User: The target is the MOSC domain of molybdenum cofactor sulfurase from Bombyx mori: LRLIRQSSNDNRSLKKKKDEDKKLLSLSNQAQYLLINKATVKWLSEKIKDPLFTDDLNHLTDRFRGNLIIEMEQELLEREWHSVIIGNHEFKVEGQCPRCQMVCIDQQTGEKTVEPLRTIAEQFGGKLRFGIYLSYVGTVNKSDDRTLKTYSPIKAI
The starting design is a 64-residue minibinder: QENYAVYEVWAFDKKQKMIVDKEFVGKDAEKETDAFIKELKKEKDFKHYNVFIFGPEGNEYYIN
What is the site like?

Expert: The binder's strands cover target helices and loops, where hydrophobic V114, L117 and L128 lie among charged K112, E115 and R118. All structures and outcomes here are computed predictions about the interface, not measurements.

User: Should the first round's substitutions, Y4N, E8F and Q16R, be carried forward?

Expert: They are optional; predicted binding seems unaffected, so the start remains the working design. Binder R16 gains a salt bridge to target E115 but sits near the like-charged target R118, while binder F8 gives up a hydrogen bond to target Q101. These effects may cancel. Binder position 4 makes no lasting contact.

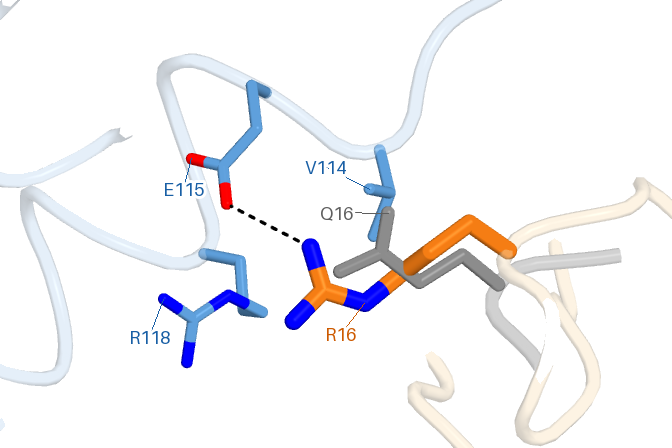
Q16R beside target V114, E115 and R118, with the old side chain gray, the new one orange and the target blue. These views use one predicted model apiece and draw its polar contacts as dashes; the description keeps to bonds found in a majority of the models.

User: Does binding rise after E8F, Q16R, N50S and E60A?

Expert: Yes, it is predicted to rise, and this becomes the working design. Binder R16 now forms salt bridges to target D50 and E115 and a hydrogen bond to the backbone of target I48. Binder S50 only grazes target V114 and R118, and binder A60 is peripheral. Since E8F and Q16R brought no gain alongside Y4N, the combination seems to matter.

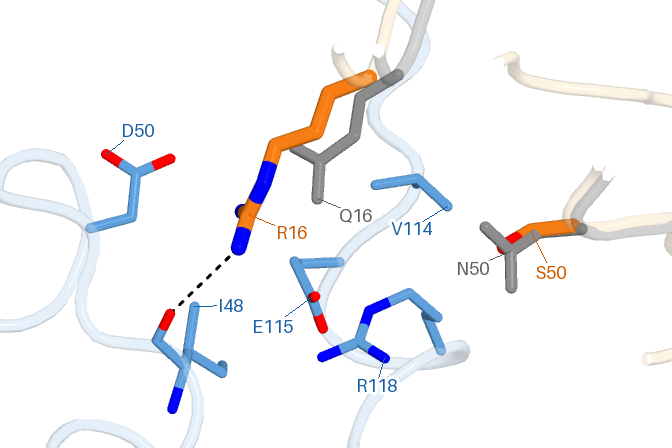
Q16R and N50S with target I48, D50, V114, E115 and R118.

User: After Y4N and K14A, does the binder attach better?

Expert: No, it is expected to attach about as before, so neither is kept. Neither position steadily touches the target. Binder R16 loses its links to target I48 and D50, suggesting that these are not indispensable.

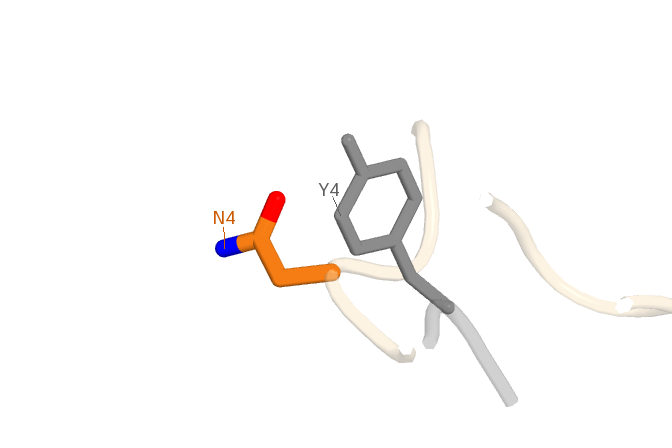
Y4N, with no target residue close enough to draw.

User: True or false: the R16V, M18Y, A60R variant and the working design bind about equally.

Expert: False; predicted binding is far worse, and the variant is dropped. Valine cannot replace binder R16's salt bridges, and tyrosine may fit poorly where binder M18 lay against target K112. No reliable pose emerges, so the cause is uncertain.

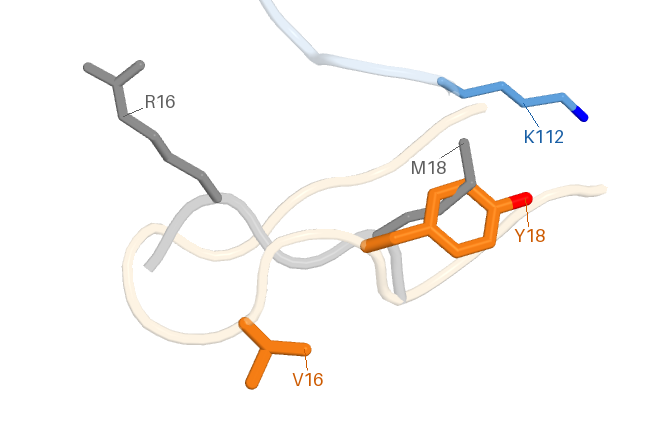
R16V and M18Y with target K112, the old binder overlaid on the new pose.

User: Do W10Q, F12E and R16N enhance binding?

Expert: No, they sharply reduce predicted binding and are discarded. Binder W10 rested against target Q101, I105 and K112, and binder F12 against target K112, T113 and V114. Polar replacements probably cannot match those broad rings, though the new placement is uncertain.

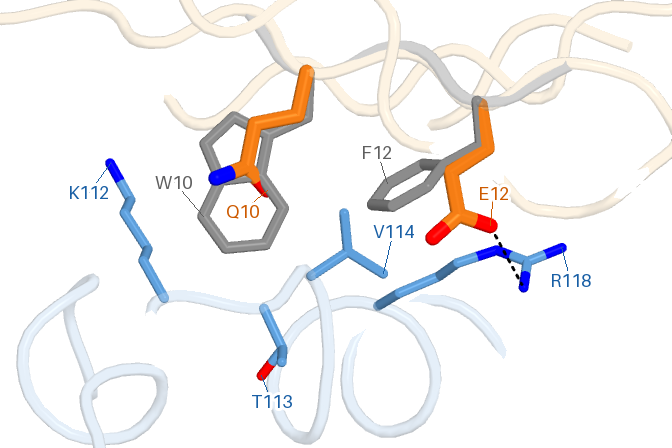
W10Q and F12E with target K112, T113, V114 and R118, the old binder overlaid on the new pose.

User: Does the F8T, W10E, A60V variant bind more tightly than the working design?

Expert: No; modelled binding is far weaker, with no dependable pose, so it is set aside. Binder positions 8 and 60 hardly touched the target, which makes the loss of binder W10's ring the likeliest cause.

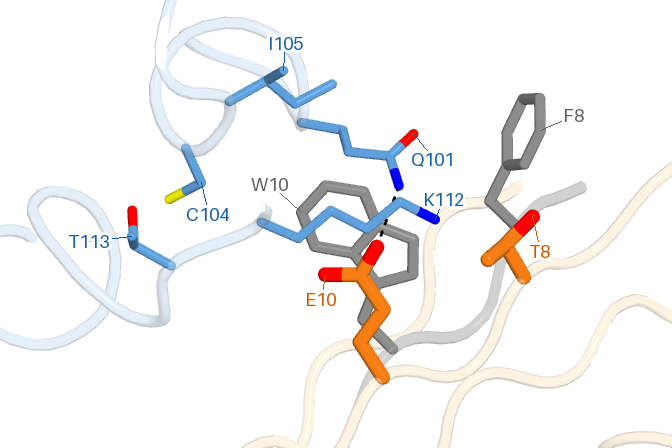
W10E and F8T with target Q101, C104, I105, K112 and T113.

User: Should F12D and F54L go forward?

Expert: No; they are predicted to undermine binding severely. Aspartate puts a charge where binder F12 covered target V114, and leucine may underfill binder F54's place against target C100, Q101 and L117. The new contacts cannot be trusted.

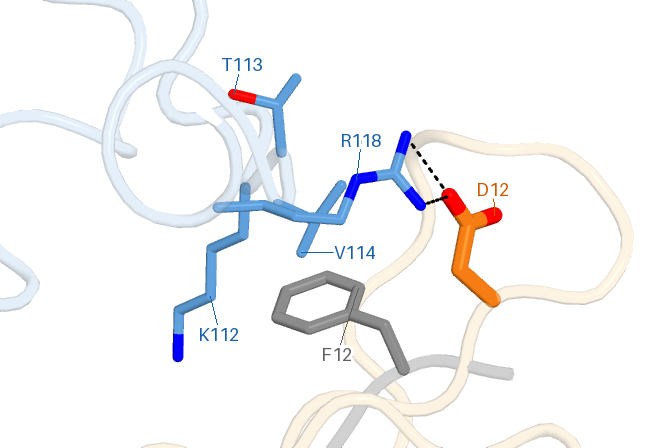
F12D with target K112, T113, V114 and R118.

User: Determine whether binding rises after F12T, F54I, Y61V and Y62S.

Expert: No, predicted binding falls steeply, and the working design stands. The pose shifts: binder T12 retains only target V114, binder I54 moves to target L128, and binder S62 loses the tyrosine's packing against target R118, A121 and L128. Smaller side chains apparently cannot cover the same surface.

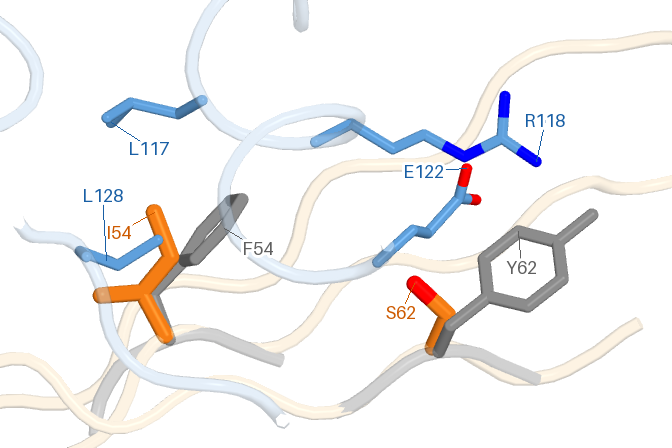
F54I and Y62S with target L117, R118, E122 and L128, the old binder overlaid on the new pose.

User: With F12L, F54T, A60Y and Y62W, does the binder attach better?

Expert: No, it is expected to attach far less well, so nothing is kept. The binder loses rings at 12 and 54 and gains bulk at 60 and 62. Without a credible pose, lost packing cannot be distinguished from crowding.

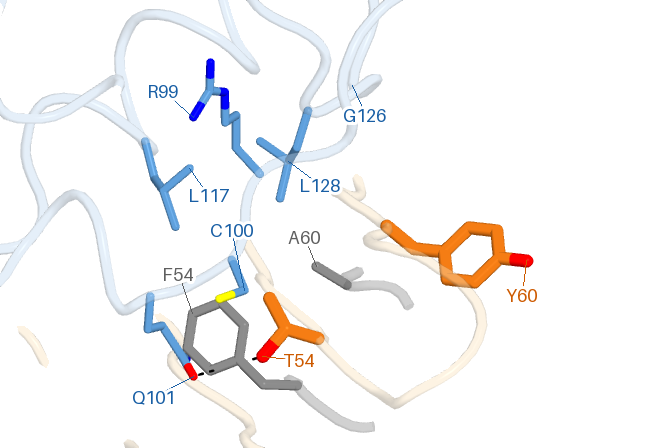
F54T and A60Y with target R99, C100, Q101, L117, G126 and L128.

User: True or false: W10L, D21K and S50M leave binding about equal.

Expert: False; computed binding is far worse, and they are rejected. Binder D21 formed a salt bridge with target K112, which lysine would probably repel, and leucine offers less surface than binder W10. The pose is too uncertain to confirm either explanation.

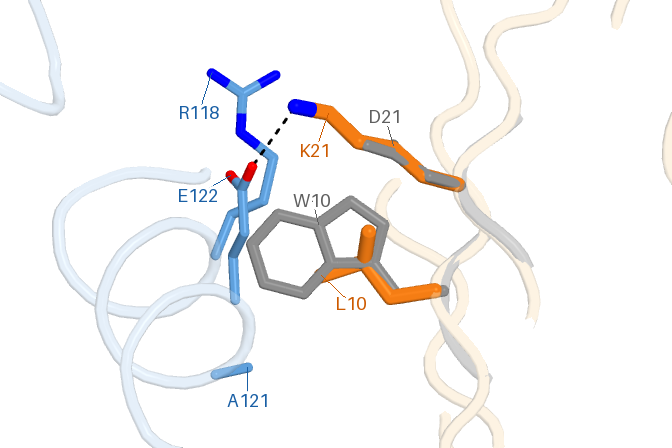
W10L and D21K with target R118, A121 and E122, the old binder overlaid on the new pose.

User: Do F12N, S50W, F52Y and Y62V enhance binding?

Expert: No, they greatly reduce predicted binding, leave the pose unresolved and are dropped. Binder F52 lay against target V114, L117 and R118, where an added hydroxyl may be hard to bury. The binder's lost rings at 12 and 62, or its bulk at 50, could also be responsible.

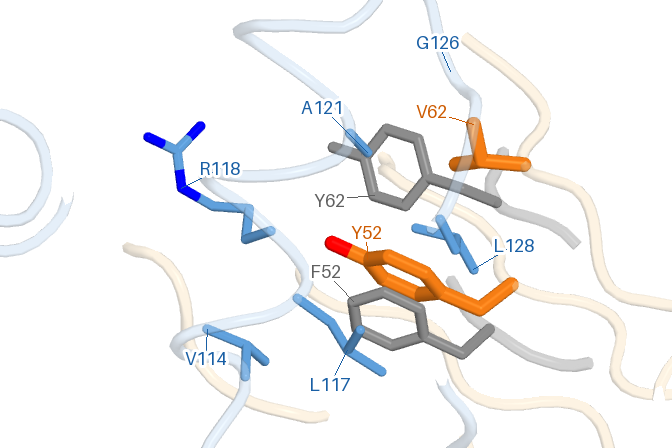
F52Y and Y62V with target V114, L117, R118, A121, G126 and L128.

User: Does the W10T, D21Y, Y61N variant bind more tightly?

Expert: No; expected binding is far weaker, so it is discarded. It removes both binder W10's packing and binder D21's charge pairing at target K112, plausibly releasing that loop, although no firm pose is predicted.

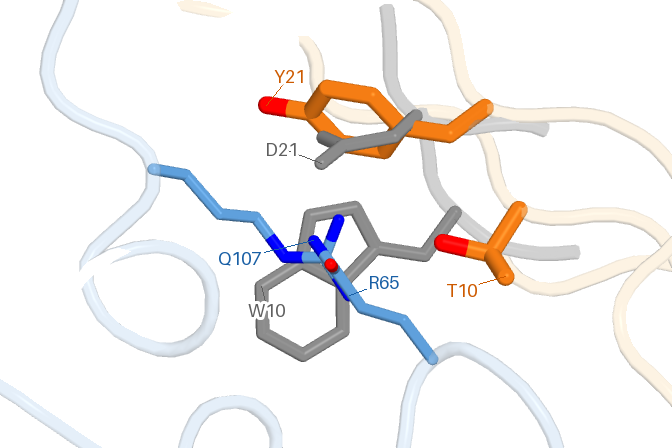
W10T and D21Y with target R65 and Q107, the old binder overlaid on the new pose.

User: Should R16L, M18A and Y62I be adopted?

Expert: No; they badly undermine modelled binding. Binder L16 keeps contact with target V114 but loses the arginine's polar links, binder A18 scarcely reaches target K112, and binder I62 keeps target R118 while losing target A121 and L128. These losses probably add up.

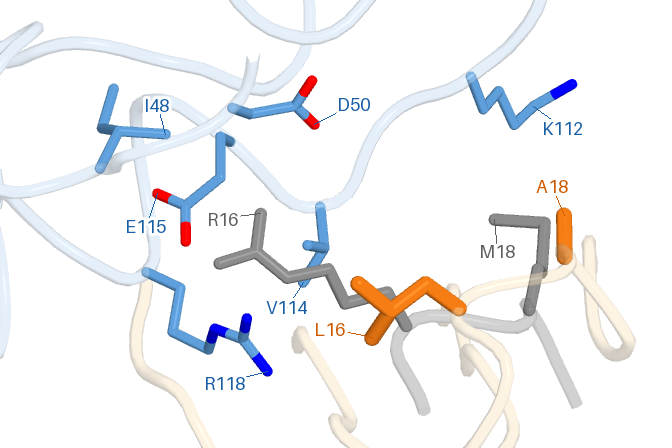
R16L and M18A with target I48, D50, K112, V114, E115 and R118.

User: Does binding rise after Y61E and N64Q?

Expert: Yes, predicted binding rises slightly, and both join the working design. Binder position 61 still just brushes target L128, and binder position 64 makes no stable contact. Binder R16 settles against target D50 but loses its salt bridge to target E115. The contacts do not clearly explain the gain.

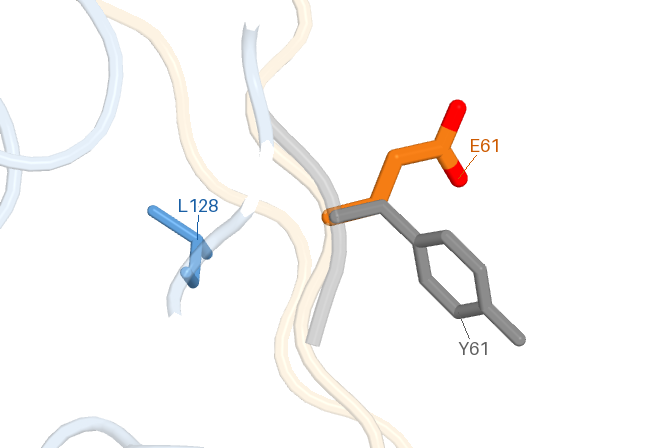
Y61E with target L128.

User: After Q1N, H48D and I63V, does the binder attach better?

Expert: Yes, it is expected to attach slightly better, so these enter the working design too. None of these binder positions steadily touches the target before or after, leaving the gain unexplained.

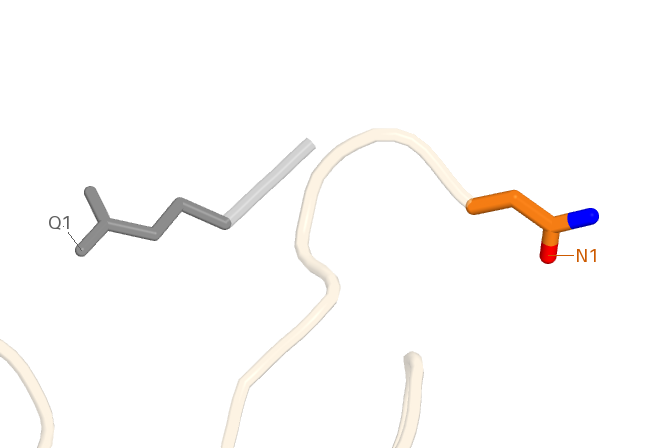
Q1N, the old binder overlaid on the new pose, with no target residue close enough to draw.

User: True or false: the W10Y, F52K, F54H variant and the working design bind about equally.

Expert: False; predicted binding is far worse, with no trustworthy pose, and it is not kept. Binder F52 and F54 both covered target L117, a nonpolar spot that probably suits lysine and histidine poorly. The smaller ring at binder position 10 may contribute.

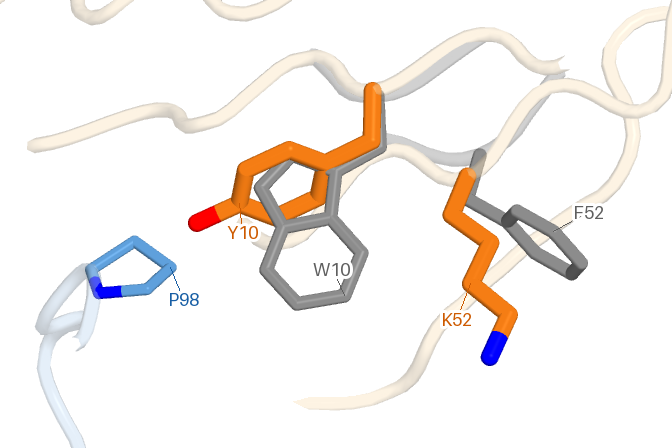
W10Y and F52K with target P98, the old binder overlaid on the new pose.

User: Do W10R, F12Y, R16N and M18L enhance binding?

Expert: No, they strongly reduce computed binding and are left out. Binder R10 loses target I105 and brings positive charge near target K112, while binder N16 forfeits the salt bridge to target D50. New hydrogen bonds, from binder Y12 to the backbone of target T113 and from binder N16 and S50 to target R118, apparently cannot compensate.

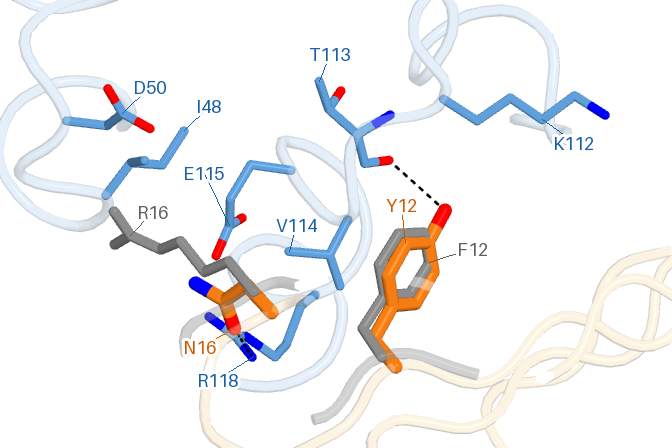
R16N and F12Y with target I48, D50, K112, T113, V114, E115 and R118.

User: Which design is best overall?

Expert: The one carrying E8F, Q16R, N50S and E60A, then Y61E and N64Q, then Q1N, H48D and I63V. It has a confidently modelled interface and is predicted to bind far better than the start: NENYAVYFVWAFDKKRKMIVDKEFVGKDAEKETDAFIKELKKEKDFKDYSVFIFGPEGNAEYVQ

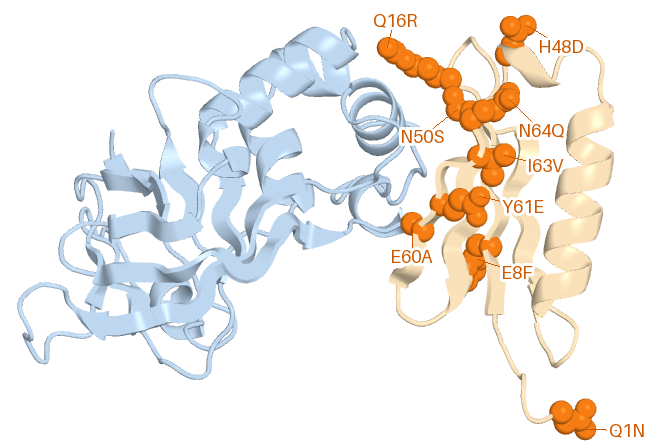
The whole final complex, target pale blue and binder pale orange, with side chains that differ from the start as orange spheres.

User: What does this target want from a binder?

Expert: The predictions favor an aromatic face: binder W10 and F12 against the target's K112 loop, binder F52 and F54 around target L117, and binder Y62 over target A121 and L128. Around it, they favor binder M18's flexible side chain and binder D21's negative charge at target K112, and arginine at binder position 16 reaching acidic target D50. A small serine is accommodated at binder position 50.

They disfavor shrinking those rings or making them polar, placing positive charge beside target K112, and removing binder R16. Every round combines substitutions, so each position's preference remains an inference.